Nanobody replacements against the bacterial ribonuclease VapC

VapC target: MLLPDINVWIALAFDSHLHHAAALKWFQTSNDLPLYFCRLTQQGFLRIATNPKAVGADAVTLNNAWSLYDQMLGDDRIVYKDEPKGIEPVWRRLTVDYKFSNKVWSDAYLAAFAIQGSLRLVSFDKGFAKFPDLQSQILS

Starting nanobody: EVQLVESGGGLVQAGGSLRLFCAASGFDIRVYSMAWLRQAPGKRREWVALIRVTGITRYADSVKDRFTISRDNAKNTVSLQMNSLKPEDTAIYFCARVFRKEVDLWGQGTQVTVSS

Structure prediction before any mutation:
């Protein structure tokens, strides 16, 4: 059971993305199902898909971002998962050694979601390898 | 107005090629899976090719390696390149928009006739 990061979902959904080929190859060869969206990755997907600074001329309207999300879930391998109970103690533990970082909150949340849900996190960001107890797959 | 309009059909000799085009208006094809289906005389409408939003393509076994579905997001069009055409490829070809595994919008169709 897998929890793809926002960057994996965006790379998969936008064929002009630098990492599209890698995301597509991984998606077509992955046997570990389901592939979960969660609230954080859903929200991040919608936000990035509508941001011209992130996706350039491929940025879509808010309505079309919802259509794109719905089309992703049209694949039976892609399922939405609610937040597991007891995530906050794990999330606090993953951030305890950070002094100043406004970026770590979302990455640590997603790592905590994966740990508490017994999921493998999939991302292009090598920084996920630093989180203790996290099972991760880094794509390149 | 939301619509799909096919073009490029016609009469072609067996072994020949045709390219079908589907122009979408009123919506953005980038955020939908798109398909080609066909209906031969006396037969049920069957899927031919599918392109998902991810770019993944699927083909009916009868057309695999001969037909190629593609889309041009800038022109808001979907195309079907048909090579090595056979008389059994004779049909009305329909462009379709797919949502949650169901066709929710059809074009009017374009006739393809392959003579022996």
């Amino acid at each position: 059971m897998l929890l793809p990061d926002i960057n994996v979902w965006i790379a998969l959904a936008f064929d002009s993305h630098l990492h599209h080929a890698a995301a597509l190859k991984w998606f077509q060869t992955s046997n570990d199902l389901p592939l979960y969206f969660c609230r954080l990755t859903q929200q991040g997907f919608l936000r990035i898909a509508t941001n011209p600074k992130a996706v350039g001329a491929d940025a879509v309207t808010l309505n079309n971002a919802w259509s794109l999300y719905d089309q992703m879930l049209g694949d039976d391998r892609i399922v939405y998962k609610d937040e597991p109970k007891g995530i906050e103690p794990v999330w606090r533990r993953l951030t305890v050694d950070y002094k100043f970082s406004n970026k770590v909150w979302s990455d640590a949340y997603l790592a905590a979601f994966a740990i508490q849900g017994s999921l493998r996190l999939v991302s292009f960001d090598k920084g996920f390898a630093k989180f203790p107890d996290l099972q991760s797959q880094i794509l390149s | 107005e939301v619509q799909l309009v096919e073009s490029g059909g016609g009469l072609v000799q067996a072994g020949g090629s045709l390219r079908l085009f589907c122009a979408a208006s009123g919506f953005d094809i980038r955020v939908y899976s798109m398909a080609w289906l066909r209906q031969a005389p006396g037969k049920r409408r069957e899927w031919v090719a599918l392109i998902r939003v991810t770019g993944i393509t699927r083909y009916a076994d009868s057309v695999k390696d001969r037909f190629t579905i593609s889309r041009d997001n800038a022109k808001n069009t979907v195309s079907l390149q048909m090579n090595s055409l056979k008389p059994e490829d004779t049909a009305i070809y329909f462009c379709a928009r797919v949502f949650r595994k169901e066709v929710d919008l059809w074009g009017q169709g374009t006739q393809v006739t392959v003579s022996s």

The site was a largely helical face of VapC, with hydrophobic residues such as Leu12, Phe27 and Leu68 among polar ones such as Asp15, Asn64 and Gln71. Numbering was sequential along each chain, without an antibody scheme. All structures and effects came from computational prediction, not measurement. Each step was made on the best design so far, the reference, and compared with it.

Step 1 combined D28N in CDR1 with F99W in CDR3. Asp28 had grazed target Asn64, and Phe99 had rested on target Asp70. With these replacements, predicted binding appeared diminished. No reliable pose emerged, so the lost charge and the larger ring could not be judged separately.

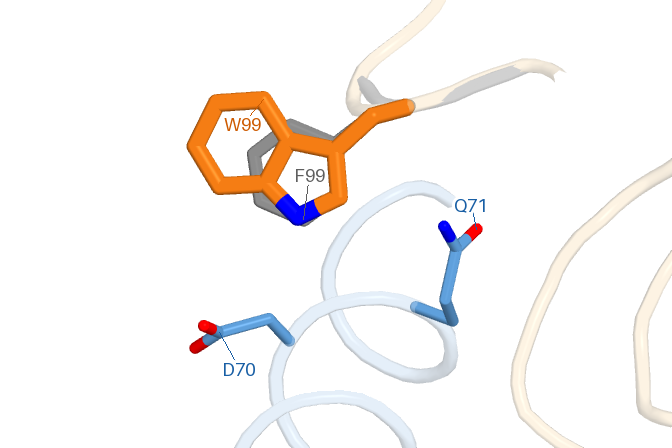
F99W near target Asp70 and Gln71, with the old side chain gray, the new one orange and target residues blue. These views use one predicted model apiece and draw its polar contacts as dashes; the description keeps to bonds found in a majority of the models.

Step 2 made V98L and K101H in CDR3. The Val98 backbone had hydrogen-bonded to target Gln71, and Lys101 had formed a salt bridge with target Asp76. The predicted outcome for target engagement was a loss. The pose was uncertain. Mostly neutral histidine would sustain a salt bridge poorly, but the larger leucine could also have been responsible.

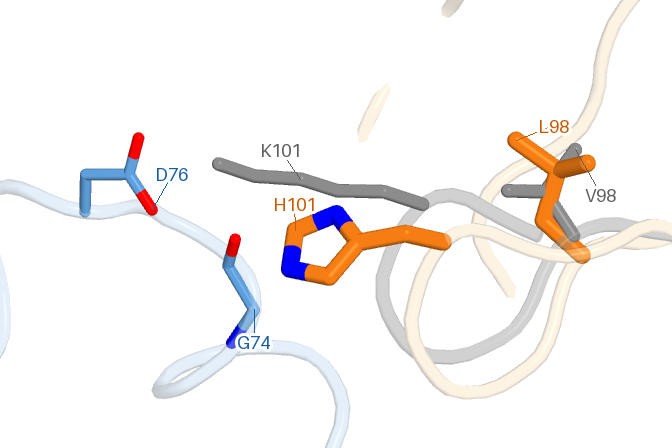
K101H and V98L with target Gly74 and Asp76.

Step 3 made I29V and S33N in CDR1. Ile29 had no consistent target contact, while Ser33 had hydrogen-bonded to target Gln71 through backbone and side chain. The modelled complex was likely tighter, and this became the reference. Asn33 kept both bonds and also packed against Gln71, while Val29 stayed clear of the target. Binder Asp28 gained a hydrogen bond to target Asn64, and binder Tyr32 settled on target Ser67. The longer amide plausibly fitted Gln71 better, though Val29 may have helped shape the loop.

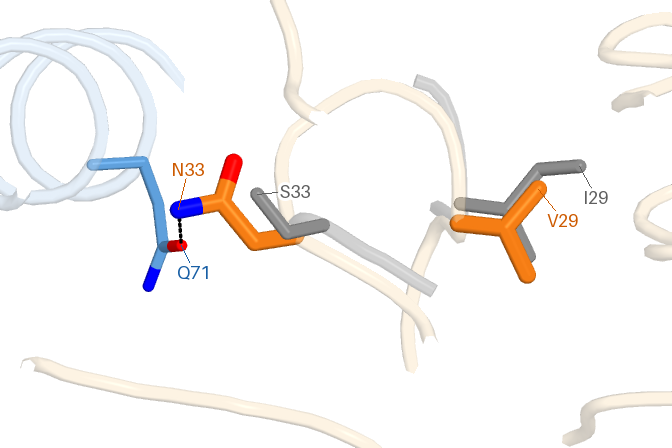
S33N and I29V with target Gln71.

Step 4 joined Y32F in CDR1 to T54I and G55S in CDR2. Tyr32 had lain on target Ser67 and Thr54 on target Leu12 and Met72; Gly55 had no lasting contact. The variant was predicted to gain affinity and became the reference. Phe32 and binder Phe99 now reached target Gln71, Ile54 added target Phe27, and Ser55 hydrogen-bonded to target Asp15. A greasier side chain in a hydrophobic patch and a hydroxyl beside a carboxylate both made sense, but no replacement was isolated.

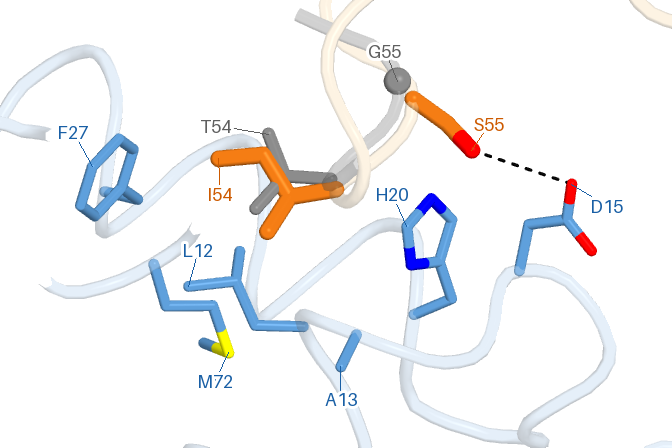
T54I and G55S among target Leu12, Asp15, Phe27 and Met72.

Step 5 made F32W, N33S and, in CDR3, R100L. Phe32 had covered target Ser67 and Gln71, Asn33 had engaged Gln71, and Arg100 had lain against target Gly74. Predicted affinity was far lower. Trp32 only brushed Gln71, Ser33 kept the hydrogen bonds without the packing, and Leu100 hardly reached Gly74. Binder Phe99 also left Gln71, so looser packing around that glutamine was a likely cause.

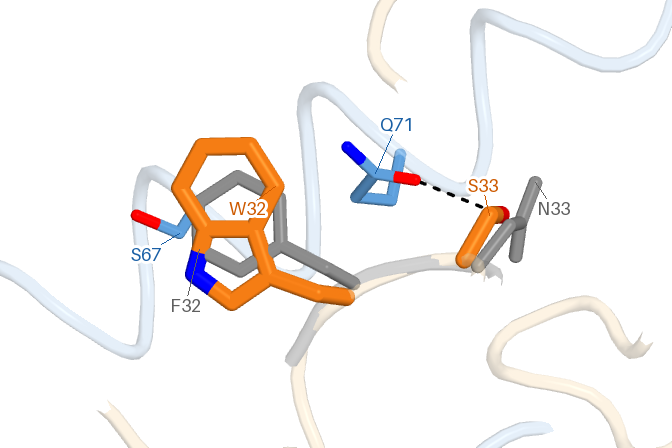
N33S and F32W beside target Ser67 and Gln71.

Step 6 was V98T alone, where the valine backbone had bonded to target Gln71. Afterwards the modelled binder held on about as tightly, and the reference stayed. Thr98 kept that bond, presumably because it needed only the main chain and threonine is shaped like valine. The salt bridge from binder Lys101 to target Asp76 disappeared at no evident cost.

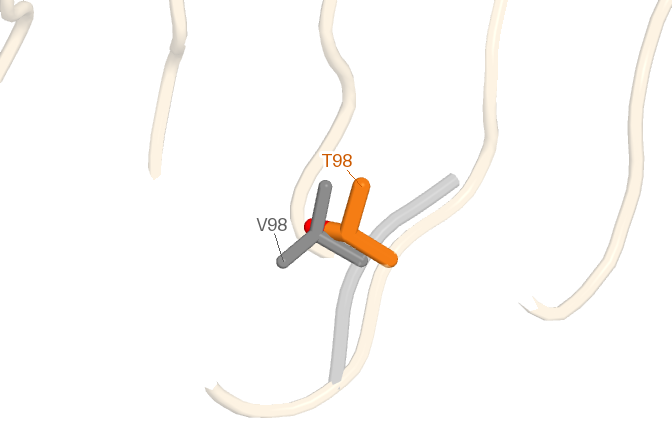
V98T, with no target residue near enough to draw.

Step 7 paired I54P with F99W. Ile54 had sat against target Leu12, Phe27 and Met72, and Phe99 against target Asp70 and Gln71. In their presence, predicted binding appeared greatly diminished. The complex could not be placed reliably. Proline may have distorted CDR2 and underfilled the patch, but tryptophan was also suspect.

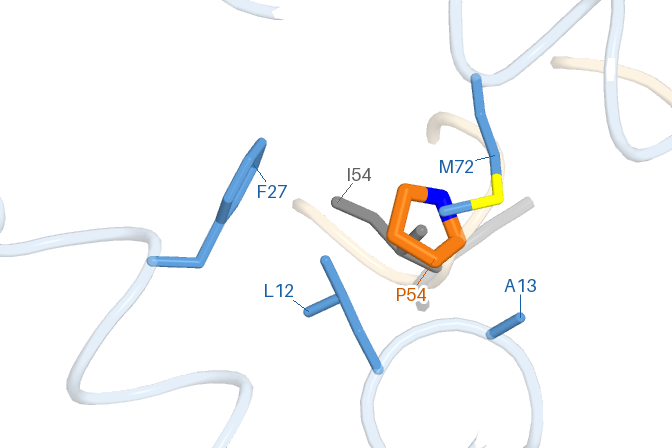
I54P with target Leu12, Ala13, Phe27 and Met72.

Step 8 made R30Y, I56R and F99W, one in each CDR. Arg30 had bonded to the backbone of target Ala13, Ile56 had packed on target Leu24, Phe27 and Gln28, and Phe99 on target Asp70 and Gln71. The computed outcome was a large loss, with no dependable pose. A charge against hydrophobic residues was one plausible cause. F99W had now appeared in three weaker variants, though never alone.

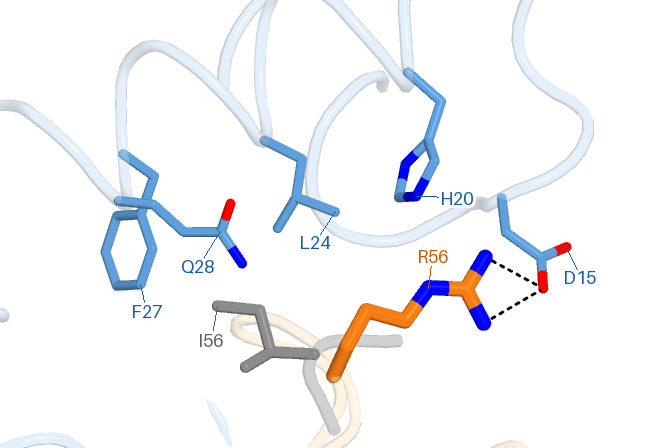
I56R near target His20, Leu24, Phe27 and Gln28.

Step 9 made V53I in CDR2 and R100F. Val53 had touched target Leu68 and Gln71, and Arg100 target Gly74. The predicted complex was likely much looser. Ile53 added target Met72, and Phe100 lay on target Asp70. Binder Arg30 swung from target Ala13 to target Asp58, while binder Asp28 lost its bond to target Asn64 and binder Phe32 left target Ser67. Either replacement may have nudged CDR1 out of place.

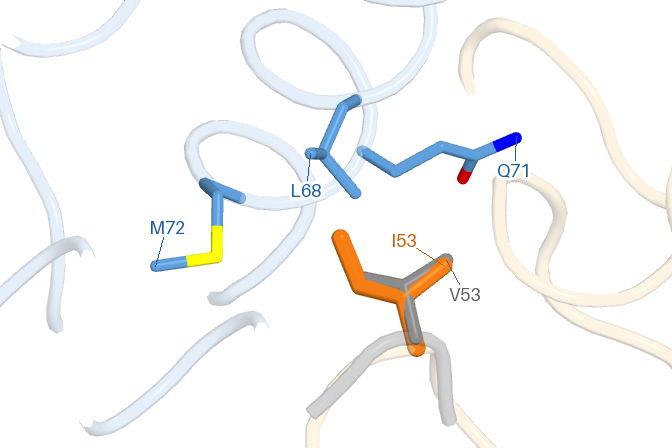
V53I against target Leu68, Gln71 and Met72.

Step 10 combined V31A in CDR1 with V53L. Val31 had nestled among target Asn64, Ser67 and Leu68, and Val53 against target Leu68 and Gln71. The variant was predicted to lose much affinity, and its pose was unresolved. Shrinking one valine and enlarging the other may have spoiled their joint fit around Leu68.

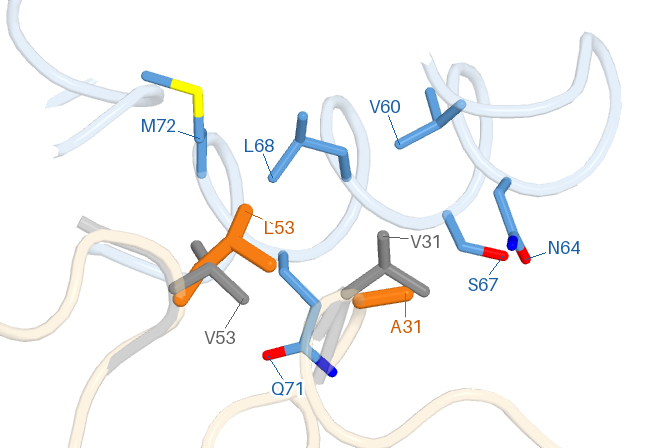
V53L and V31A laid onto the reference pose, near target Asn64, Ser67, Leu68 and Gln71.

Step 11 made D28Y and I54L. Asp28 had hydrogen-bonded to target Asn64, and Ile54 had met target Leu12, Phe27 and Met72. Computed affinity was much lower, and no trustworthy pose was found. Tyrosine may have been too bulky beside Asn64, or leucine's different branching may have fitted the patch poorly.

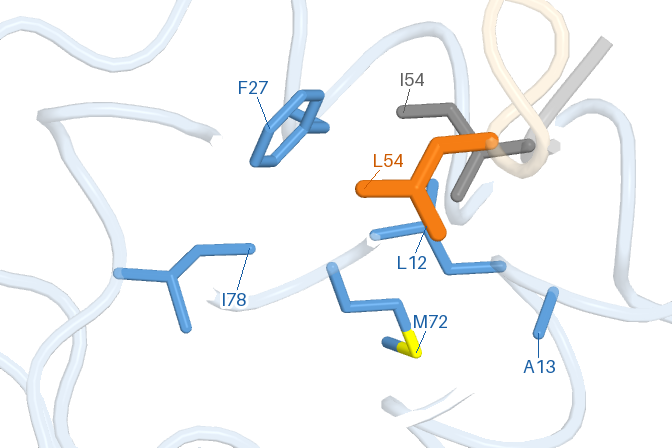
I54L with target Leu12, Phe27, Met72 and Ile78.

Step 12 made S55R, V98P and R100F. Ser55 had bonded to target Asp15, the Val98 backbone to target Gln71, and Arg100 had rested on target Gly74. The modelled binder then held on far more loosely. Arg55 formed a salt bridge with Asp15, but Pro98 only skimmed Gln71 and Phe100 had no stable contact. Binder Asp28 again lost its bond to target Asn64. Proline has no backbone NH to donate, which probably explained the missing bond to Gln71.

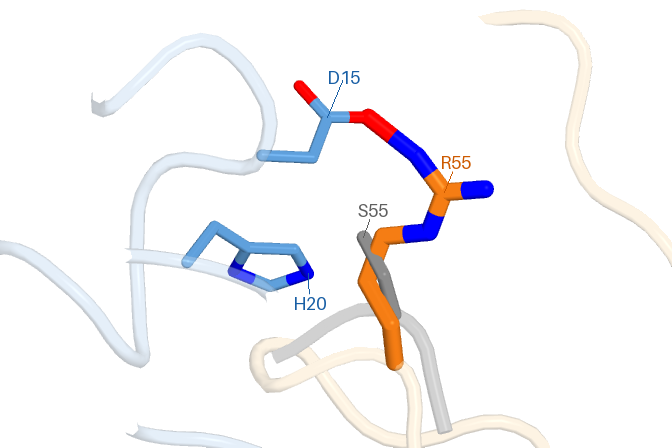
S55R beside target Asp15 and His20.

Step 13 made R52G and V53T in CDR2. Arg52 had formed a salt bridge with target Asp75, and Val53 had packed on target Leu68 and Gln71. Predicted binding appeared sharply diminished, leaving no credible pose. Removing the charge pair or putting a hydroxyl against Leu68 could each have been costly.

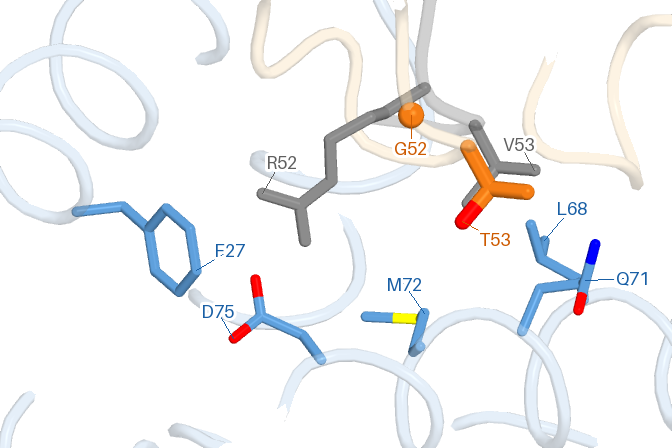
V53T and R52G with target Leu68, Gln71, Met72 and Asp75.

Step 14 was I56L alone, where isoleucine had touched target Leu24, Phe27 and Gln28. The predicted outcome was an improvement, and this became the reference. Leu56 kept Leu24 and Gln28 but left Phe27, and binder Ile54 left target Met72. These contacts did not explain the gain.

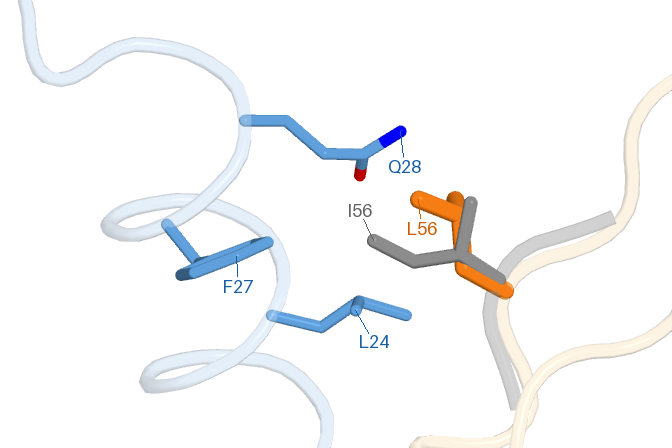
I56L against target Leu24, Phe27 and Gln28.

Step 15 made F32N, N33H and S55G. Phe32 had packed on target Ser67 and Gln71, Asn33 had bonded to and packed on Gln71, and Ser55 had engaged target Asp15. The modelled complex was likely far looser. Asn32 and His33 both hydrogen-bonded to Gln71, but the bond from the backbone at 33 was gone, and Gly55 lost Asp15. The new polar contacts apparently could not offset these losses and the missing ring.

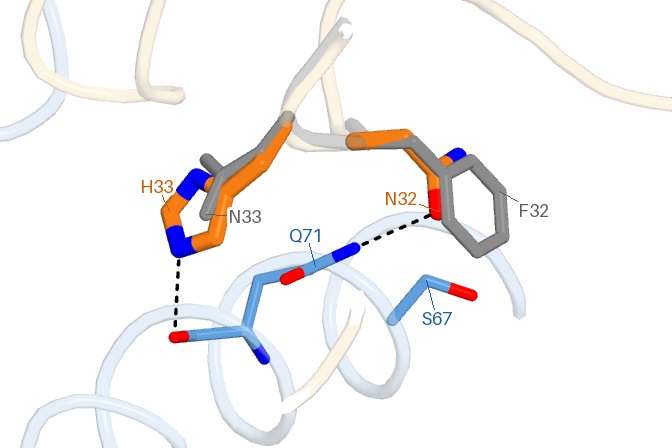
N33H and F32N beside target Ser67 and Gln71.

Step 16 was R58Y in CDR2, where arginine had no persistent target contact. The variant was predicted to keep about the same affinity, and the reference stayed. Tyr58 made no lasting contact either, suggesting that this position lay outside the interface.

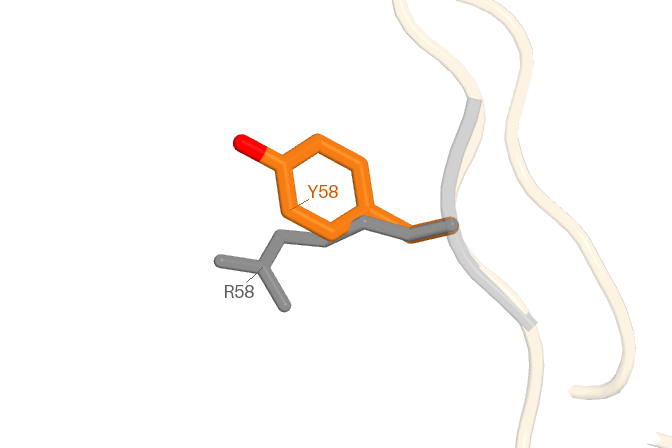
R58Y, with no target residue within drawing range.

The best design was that of step 14, carrying I29V, Y32F, S33N, T54I, G55S and I56L. It had a confidently modelled interface and far better predicted binding than the start.

Final nanobody: EVQLVESGGGLVQAGGSLRLFCAASGFDVRVFNMAWLRQAPGKRREWVALIRVISLTRYADSVKDRFTISRDNAKNTVSLQMNSLKPEDTAIYFCARVFRKEVDLWGQGTQVTVSS

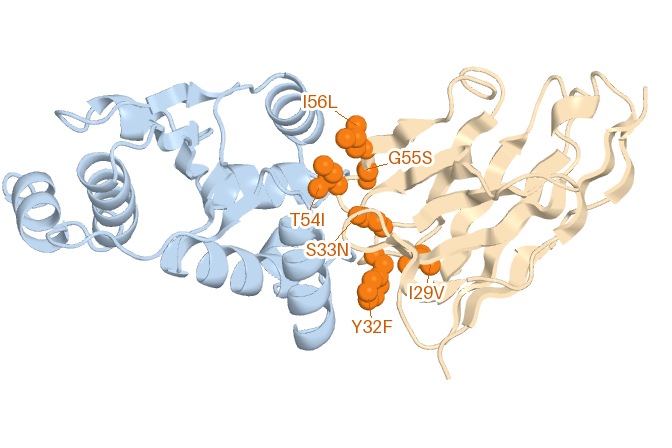
The final complex, with the target pale blue, the binder pale orange and side chains differing from the start as orange spheres.

The predictions favored a binder built around target Gln71, with Phe32, Val53 and Phe99 packing on it, Asn33 bonding to it, and a residue at 98 that kept its backbone hydrogen bond. They favored aliphatic side chains on the hydrophobic surface: Val31 and Val53 at target Leu68, Ile54 at target Leu12, Leu24 and Phe27, and Leu56 at target Leu24. Polar contacts completed the interface, pairing binder Asp28, Arg52 and Ser55 with target Asn64, Asp75 and Asp15, and binder Arg30 and Arg100 with the backbones of target Ala13 and Leu73.

Threonine at binder position 98 and tyrosine at 58 were tolerated. The predictions disfavored variants with tryptophan at 32 or 99, proline at 54 or 98, arginine at 55 or 56, or any tested replacement of Val53 or Arg100, although each of these came with other replacements and none could be blamed alone.